# Designing a nanobody against a phage tail assembly chaperone-like protein

The target is a phage tail assembly chaperone-like domain-containing protein from a Rhodobiaceae bacterium, possibly just one domain of it: MSKTIVNLTNPGKDPVDGDEIEERQGSLTINYTYLKSSETEDDKARFWRDMELKNTDPMASIPDWPNRDKYLAYRTKLRDWPSTSDFPDTKPTL

The starting binder is a nanobody of 119 residues: QVQLVESGGGLVQAGGSLRLSCAASGSISSINIMGWYRQAPGKQRELVAAIMSTGTKIYADSVKGRFTISRDNAKNTVYLQMNSLKPGDTAVYYCNLASYDRSSEENYWGQGTQVTVSS

Co-folded model of the target and the binder:
């Protein structure tokens, strides 16, 4: 995915706490207030995880879905991810 | 145990504006995502905009610069200000609230509200 970062508060400069940031990732635009802490990366990782859970809801909800057990295990990894040392840097895989 | 009440849809001429609201009630996890999806006839439901309880906002490229999402955390209400509307924005708009902080599946959808943009 291509990624573009724009500092709306201080154009052309590295972000400092409180700056409004616009980040483009593929077909999505993400707007947030910059914090030097890892909170912003946590938010982006959590959004991705929640979309993966949402996209796999049908696989989990239909008892005869092919390879359903694999999707259930994946969803467990997704739910547990924020409490692991891999979060937010290393995404779970199917 | 979560109910979503949507309002604000309707018919508008191209270039016009509408403001959608969605109020959530019930037992809601403090870490959640609220947002709007839309579905036009014959198309898949697509993300329009979402806002996390932390304030982080996500927009689809097709609405960037025209739509603004906001939320009032005290009321658990999300708003979508839709400006510069185009006929291609015509769709049923669905409010969504999701939280995956527990093993339970907390993913709630509103009934949808029709937005029609005439040329």
């Amino acid at each position: 995915m291509s990624k573009t970062i724009v500092n709306l508060t201080n154009p052309g400069k590295d972000p400092v706490d409180g700056d409004e940031i616009e980040e483009r990732q593929g077909s999505l635009t993400i707007n947030y207030t910059y914090l030097k802490s890892s909170e912003t990366e946590d938010d982006k990782a959590r959004f991705w995880r929640d979309m993966e859970l949402k996209n796999t809801d049908p696989m989990a909800s239909i008892p005869d879905w092919p390879n359903r057990d694999k999707y259930l295990a994946y969803r467990t990894k997704l739910r547990d991810w924020p409490s692991t040392s891999d979060f937010p840097d290393t995404k779970p895989t199917l | 145990q979560v109910q979503l009440v949507e309002s604000g849809g309707g018919l508008v001429q191209a270039g016009g504006s509408l403001r959608l609201s969605c109020a959530a009630s019930g037992s809601i996890s403090s870490i959640n995502i609220m947002g709007w999806y839309r579905q036009a006839p014959g198309k898949q439901r697509e993300l329009v905009a979402a806002i996390m309880s932390t304030g982080t906002k996500i927009y689809a490229d097709s609405v960037k610069g025209r739509f603004t999402i906001s939320r009032d955390n005290a009321k658990n209400t999300v708003y979508l200000q839709m400006n510069s509307l185009k006929p291609g924005d015509t769709a049923v708009y669905y409010c969504n609230l999701a939280s995956y902080d527990r093993s339970s599946e907390e993913n709630y959808w509103g009934q949808g509200t029709q937005v029609t943009v005439s040329s």

The site has two parts. A target strand including Leu28 to Asn31 pairs with the backbone of the binder's CDR2. Beside it, a helical surface presents Phe47 among charged residues such as Asp50, Lys54 and Asp57, and meets the binder's loops and framework.

All structures and outcomes here are computed predictions, not experimental measurements. Residues are numbered sequentially along each chain, without an antibody numbering scheme. Each mutant is made from the best design so far and compared with it, and its substitutions are kept only if it comes out ahead.

## 1. Glu105 to Leu

Glu105, in the binder's CDR3, forms a salt bridge with target Arg75 but also lies near the like charge of target Asp57. With Leu here, predicted affinity decreases. The mutant cannot be placed reliably on the target. Losing the salt bridge probably costs more than relieving the repulsion gains.

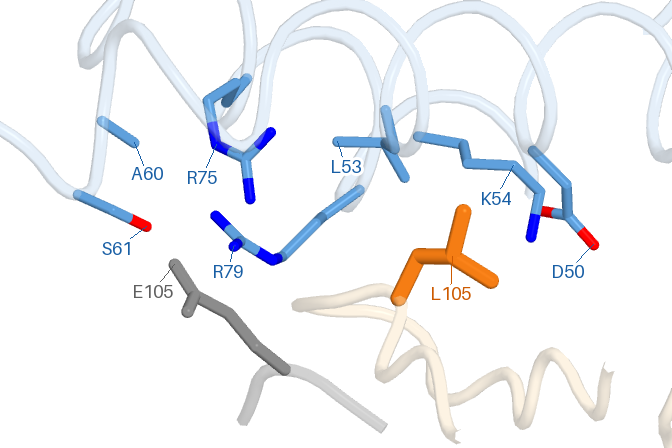
Glu105 to Leu, overlaid on the earlier pose near target Lys54 and Arg75, with the old side chain gray, the new one orange and target residues blue. Dashes in these pictures mark polar contacts in a single prediction; some don't hold up in repeat predictions, and the text doesn't count them.

## 2. Ile58 to Phe, Tyr59 to Lys and Tyr100 to Arg

In CDR2, Ile58 rests against target Leu28, Ile30 and Phe47, and Tyr59 pairs its backbone with target Thr29. Tyr100, in CDR3, lies across target Asp50, Leu53 and Lys54 and hydrogen-bonds to Arg49 and Asp57.

The mutant is a far poorer predicted binder, with an uncertain pose. Both parts of the site are disturbed at once, so no single substitution can be blamed.

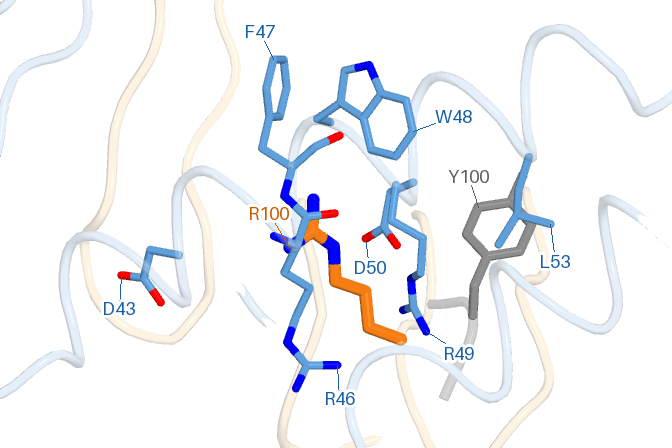
Tyr100 to Arg, overlaid on the earlier pose near target Arg46, Arg49, Asp50 and Leu53.

## 3. Tyr59 to Pro

Binder Tyr59 holds target Thr29 through a hydrogen bond between their backbones. The Pro mutant comes out behind in the prediction, and its position is unresolved. Proline lacks an amide hydrogen and restricts the backbone, which likely spoils the strand pairing.

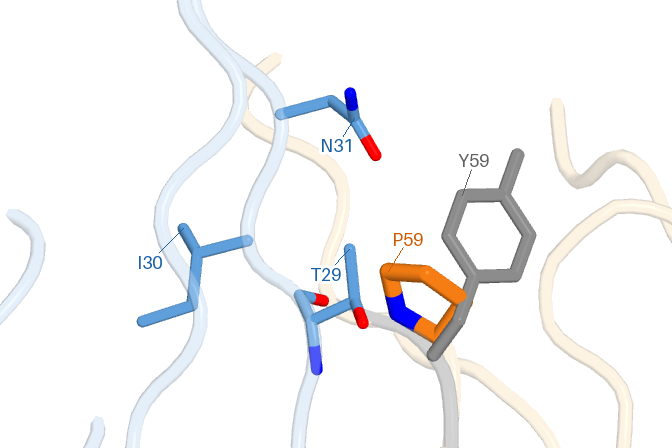
Tyr59 to Pro, overlaid on the earlier pose beside target Thr29, Ile30 and Asn31.

## 4. Ile58 to Tyr

Binder Ile58 occupies the hydrophobic patch formed by target Leu28, Ile30 and Phe47. Predicted affinity decreases with Tyr, and no dependable pose emerges. A ring tipped with a hydroxyl may be too bulky and polar for this space.

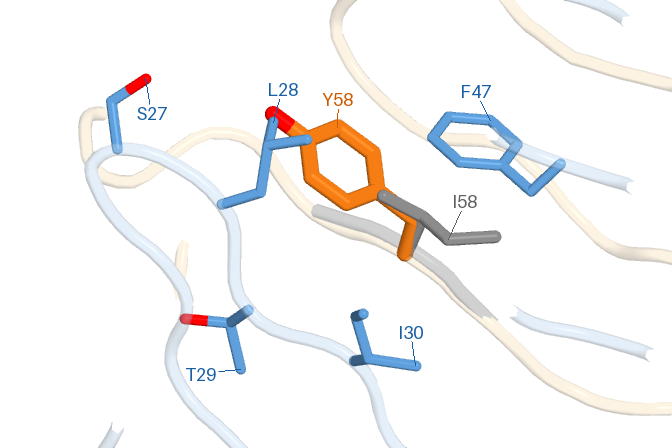
Ile58 to Tyr, overlaid on the earlier pose among target Leu28, Ile30 and Phe47.

## 5. Ile58 to Ser

The same Ile, nestled against target Leu28, Ile30 and Phe47, now becomes small and polar. This mutant comes out far behind in the prediction. Its contacts cannot be read with confidence, but Ser probably leaves the hydrophobic patch poorly covered.

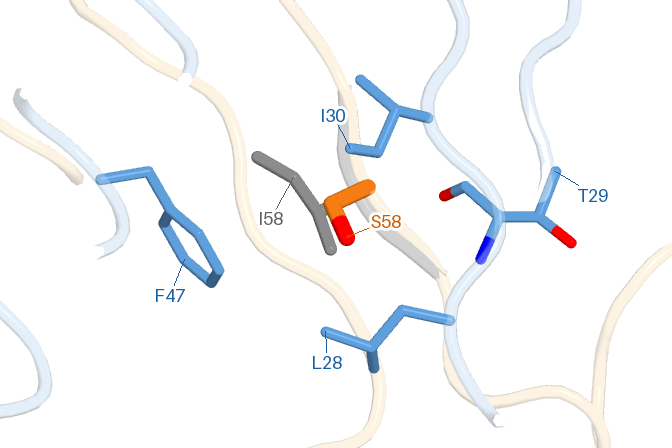
Ile58 to Ser, overlaid on the earlier pose facing target Leu28, Ile30 and Phe47.

## 6. Met52 to His, Lys57 to Tyr and Glu105 to Arg

In CDR2, Met52 leans on target Asp43 and Lys57 pairs its backbone with target Asn31. Binder Glu105 bridges to target Arg75.

Predicted affinity decreases sharply, and the binder finds no settled position. Arg105 would set a positive charge near target Arg75, a plausible penalty, although the CDR2 substitutions may contribute too.

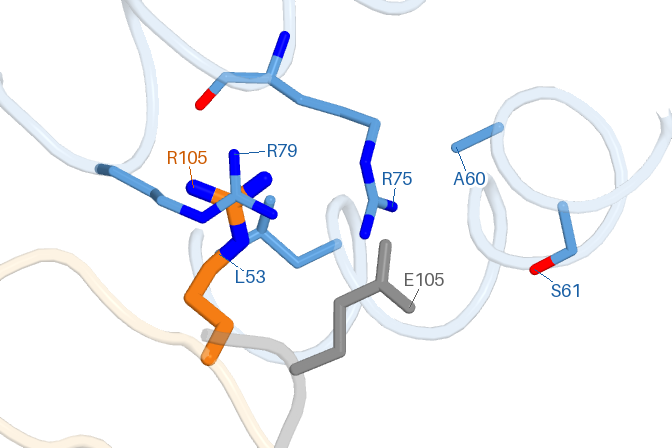
Glu105 to Arg, overlaid on the earlier pose near target Arg75 and Arg79.

## 7. Met52 to Asn

Binder Met52 lies against target Asp43, close to Phe47. The Asn mutant is a poorer predicted binder, and how it would dock is unclear. The shorter amide may fill this space less well than the long, flexible Met.

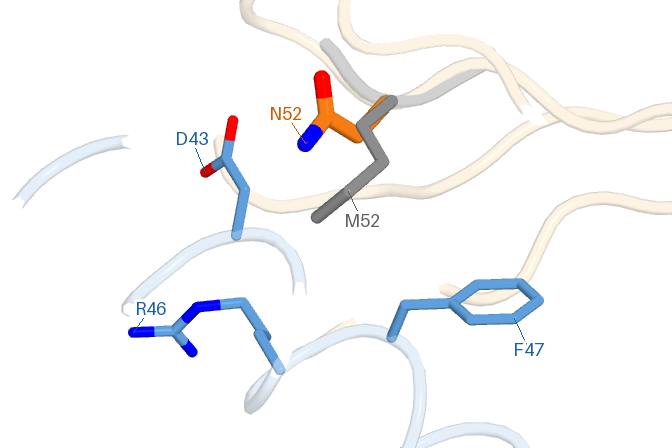
Met52 to Asn, overlaid on the earlier pose near target Asp43, Arg46 and Phe47.

## 8. Arg102 to Lys

Arg102, in CDR3, only grazes target Arg79. With Lys in its place, predicted affinity increases. Lys102 makes no consistent contact with the target and keeps the positive charge, so the contacts do not explain the gain. This mutant becomes the best design so far, and Lys102 is carried forward.

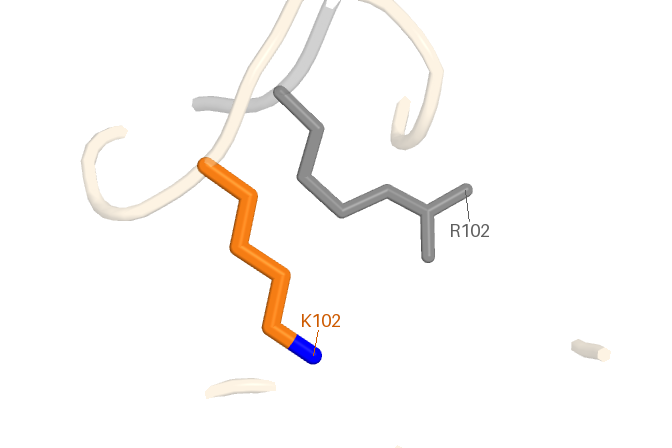
Arg102 to Lys, with no target residue close enough to be drawn.

## 9. Ile33 to Gly, Gly55 to Ala and Ser104 to Asn

Ile33, in CDR1, sits against target Phe47 and Asp50. Binder Gly55 brushes target Asn31, while Ser104 has no regular partner.

The prediction puts this mutant far behind and gives it no trustworthy pose. Removing the Ile side chain could leave a gap over target Phe47, but the three effects cannot be separated.

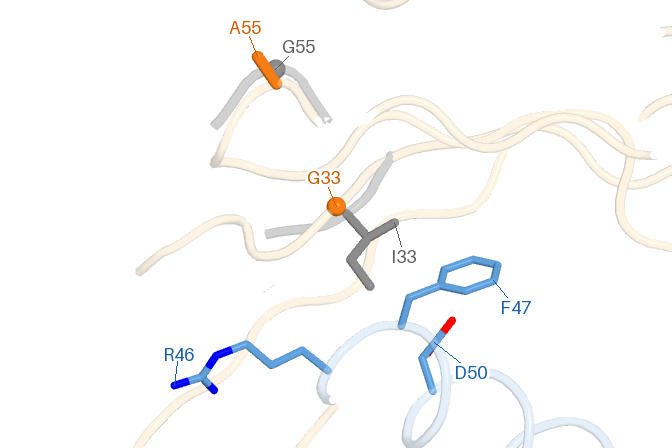
Ile33 to Gly and Gly55 to Ala, overlaid on the earlier pose with target Arg46, Phe47 and Asp50.

## 10. Met52 to Phe, Lys57 to Thr and Lys102 to Tyr

Binder Met52 touches target Asp43, Lys57 pairs with the backbone of target Asn31, and Lys102 stays mostly clear of the target. Together the substitutions give a much poorer predicted binder. Its placement is too uncertain to show which is responsible.

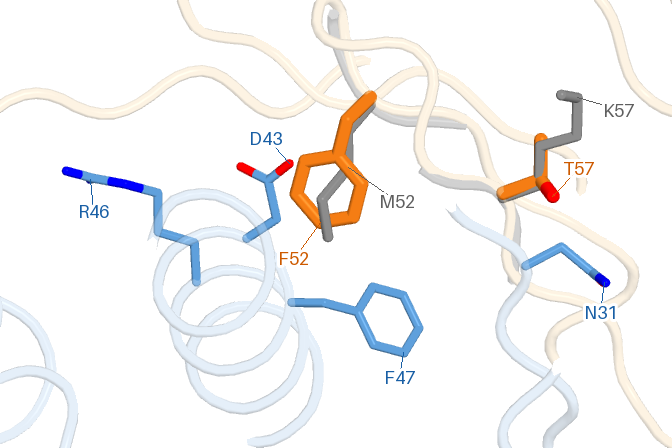
Met52 to Phe and Lys57 to Thr, with target Asn31, Asp43, Arg46 and Phe47.

## 11. Thr56 to Ile

In the best design so far, Thr56 of CDR2 contacts target Tyr32 and Asp43, hydrogen-bonding to the latter. Predicted affinity decreases with Ile, and the pose becomes doubtful. Ile keeps the branched shape but lacks the hydroxyl, so it probably leaves a hydrocarbon beside a charge it cannot satisfy.

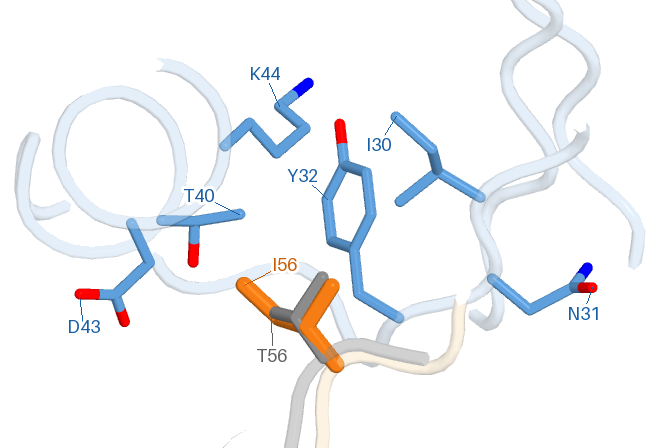
Thr56 to Ile, near target Tyr32, Thr40 and Asp43.

## 12. Met52 to Tyr

Binder Met52, resting on target Asp43, is exchanged for a large ring with a hydroxyl. The mutant comes out behind in the prediction.

Tyr52 lies against target Arg46 and Phe47 and hydrogen-bonds to Asp50 and the Phe47 backbone. Elsewhere, binder Leu47 reaches target Leu28, Tyr100 bonds to target Lys54, and Asp101 bridges to target Arg46. However, binder Ile33, Tyr37 and Trp109 lose their packing on target Asp50, Met51 and Lys54, respectively. With the loops as they stand, accommodating the ring may cost more than its new bonds repay.

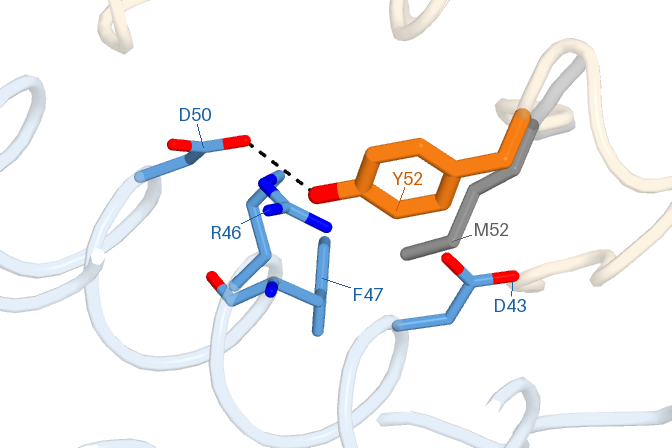
Met52 to Tyr, with target Asp43, Arg46, Phe47 and Asp50.

## 13. Thr56 to Ser, Ala98 to Met and Ser99 to Gly

Binder Thr56 contacts target Tyr32 and Asp43. In CDR3, Ala98 lightly touches target Asp50 and Lys54, and Ser99 makes no lasting contact.

Predicted affinity decreases greatly, with no well-defined complex. Ser retains a hydroxyl, so crowding by Met98 or a looser loop at Gly99 may matter, though neither is tested alone.

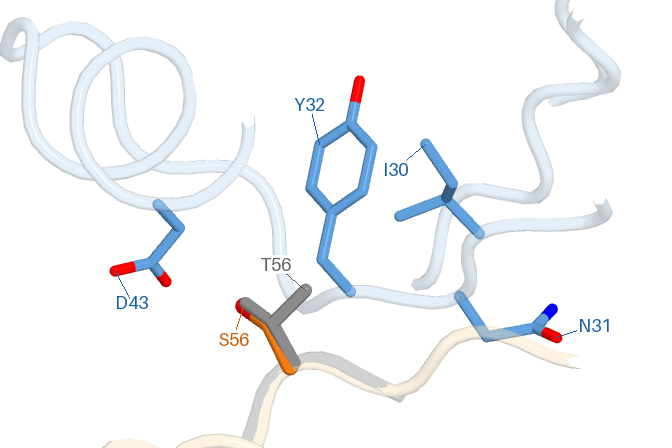
Thr56 to Ser, overlaid on the earlier pose near target Tyr32 and Asp43.

## 14. Ile58 to Gly

This substitution removes the binder side chain that covers target Leu28, Ile30 and Phe47. The result is a far poorer predicted binder that cannot be positioned confidently. As with Ser, the patch is probably left bare, and Gly may also loosen the pairing strand.

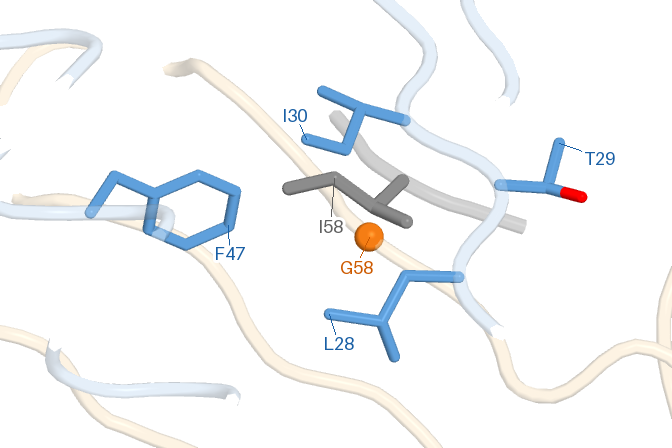
Ile58 to Gly, opposite target Leu28, Ile30 and Phe47.

## 15. Ile33 to Trp, Lys57 to Ile and Asn96 to Trp

Binder Ile33 contacts target Phe47 and Asp50, Lys57 pairs with target Asn31, and Asn96, in CDR3, hydrogen-bonds to target Lys54. The mutant comes out well behind in the prediction, without a reliable pose. Two indole rings may overcrowd the helical surface, and Trp96 cannot accept a hydrogen bond as Asn does, but the causes remain entangled.

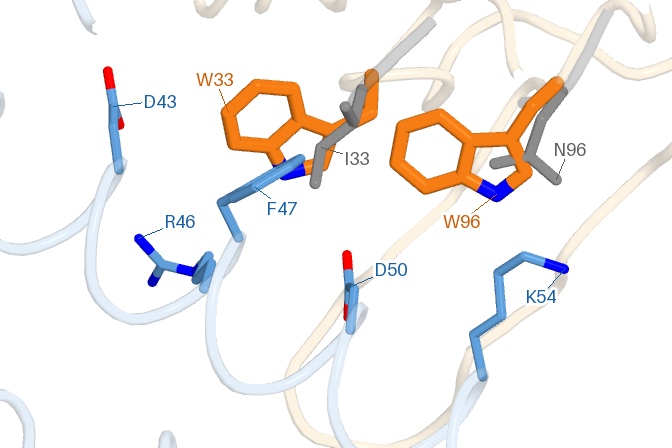
Ile33 to Trp and Asn96 to Trp, with target Phe47, Asp50 and Lys54.

## 16. Ile58 to Val

Binder Ile58, on target Leu28, Ile30 and Phe47, is shortened by one carbon. Predicted affinity is essentially unchanged. Val58 reaches the same residues, suggesting that a compact, branched hydrocarbon is what the patch needs. The best design so far keeps Ile.

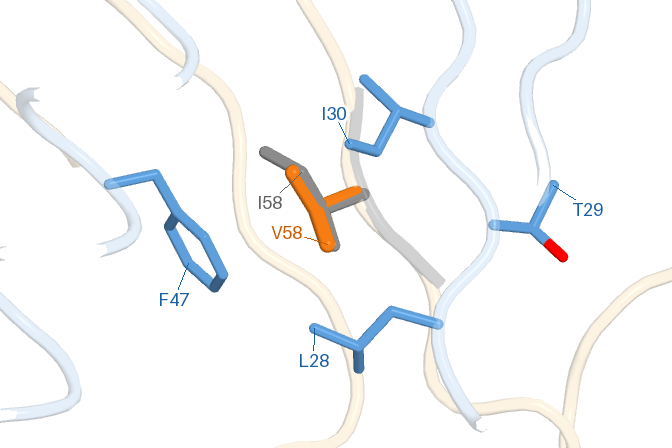
Ile58 to Val, against target Leu28, Ile30 and Phe47.

## 17. Met52 to Tyr, Ser99 to Asp and Ser104 to Gly

Binder Met52 lies on target Asp43, while neither CDR3 serine touches the target consistently. This mutant is a far better predicted binder. It becomes the best design so far, and all three substitutions are carried forward.

The pose shifts. Tyr52 now lies against target Phe47, Asp50 and Met51 and hydrogen-bonds to Asp50. Binder Ile33 moves from target Phe47 and Asp50 to Lys54, and binder Tyr37 trades packing on target Met51 for hydrogen bonds to the side chain and backbone of Lys54.

Since Tyr52 alone comes out behind, the gain depends on Asp99, Gly104 or both. Neither makes a steady target contact, so they may act by reshaping CDR3 to suit the new pose.

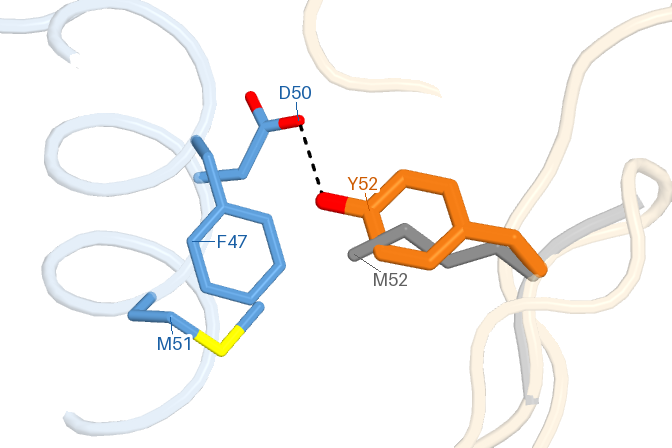
Met52 to Tyr, with the old binder overlaid on the new pose beside target Phe47, Asp50 and Met51.

## 18. Ile58 to Val, Tyr59 to Gln and Asn107 to His

Binder Ile58 now contacts target Leu28, Phe47 and Met51, and Tyr59 still pairs with target Thr29. Asn107, in CDR3, touches and hydrogen-bonds to target Asp57.

Predicted affinity decreases steeply, and the docking is uncertain. Val58 is tolerated in the earlier pose, which casts suspicion on Gln59 or His107, although that tolerance may not survive the shift.

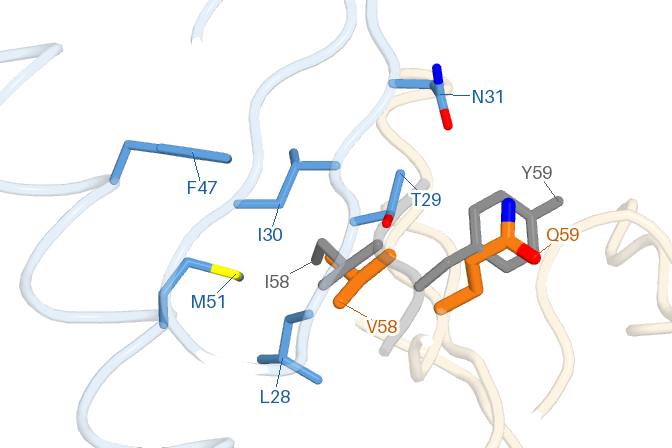
Ile58 to Val and Tyr59 to Gln, with target Leu28, Thr29, Phe47 and Met51.

## 19. Thr56 to Leu, Asn96 to Val and Asn107 to Tyr

Binder Thr56 rests on target Tyr32, while Asn96 and Asn107 hydrogen-bond to target Lys54 and Asp57, respectively. The mutant comes out far behind in the prediction, with no clear pose. Replacing small polar side chains with more hydrophobic ones probably suits this charged surface badly, though their separate shares are unknown.

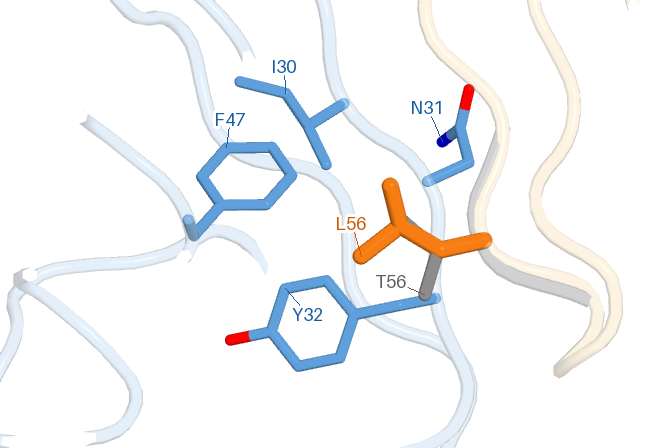
Thr56 to Leu, overlaid on the earlier pose near target Asn31, Tyr32 and Phe47.

## What this target wants from a binder

The best design overall is mutant 17, which differs from the start by Met52 to Tyr, Ser99 to Asp, Arg102 to Lys and Ser104 to Gly. It is a far better predicted binder than the start, although its interface is modelled with only moderate confidence.

Its sequence is: QVQLVESGGGLVQAGGSLRLSCAASGSISSINIMGWYRQAPGKQRELVAAIYSTGTKIYADSVKGRFTISRDNAKNTVYLQMNSLKPGDTAVYYCNLADYDKSGEENYWGQGTQVTVSS

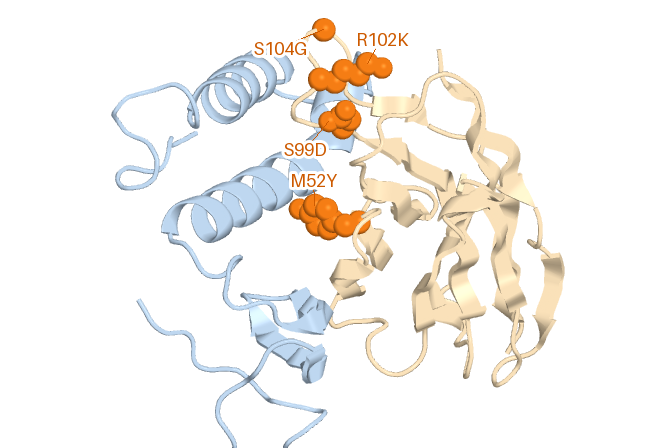
The final complex, with the target pale blue, the binder pale orange and the side chains that differ from the start as orange spheres.

Along the target strand, the predictions favor intact backbone pairing from binder positions 57 and 59, flanked by salt bridges from Asp61 to target Arg24 and from Lys64 to target Glu22. Position 58 needs a compact, branched hydrophobic side chain against target Leu28 and Phe47: Ile or, at least in the earlier pose, Val.

On the helical surface, the modelled interface relies on side chains that both pack and hydrogen-bond. Binder Tyr37 and Tyr100 engage target Lys54 and Asp57, supported by Asn96 and Asn107, and Trp109 meets target Pro58 and Ser61. Acidic residues answer the target's arginines, with Asp101 bridging to Arg46 and Arg49, and Glu106 to Arg79. Tyr52 covers target Phe47 and bonds to Asp50, but is favored only in the company of Asp99 and Gly104.

The predictions argue against Pro at binder position 59, Gly, Ser or Tyr at 58, Asn at 52, Ile at 56 and Leu at 105. They also warn against judging by contacts alone, since both gains involve CDR3 residues that make no steady contact with the target.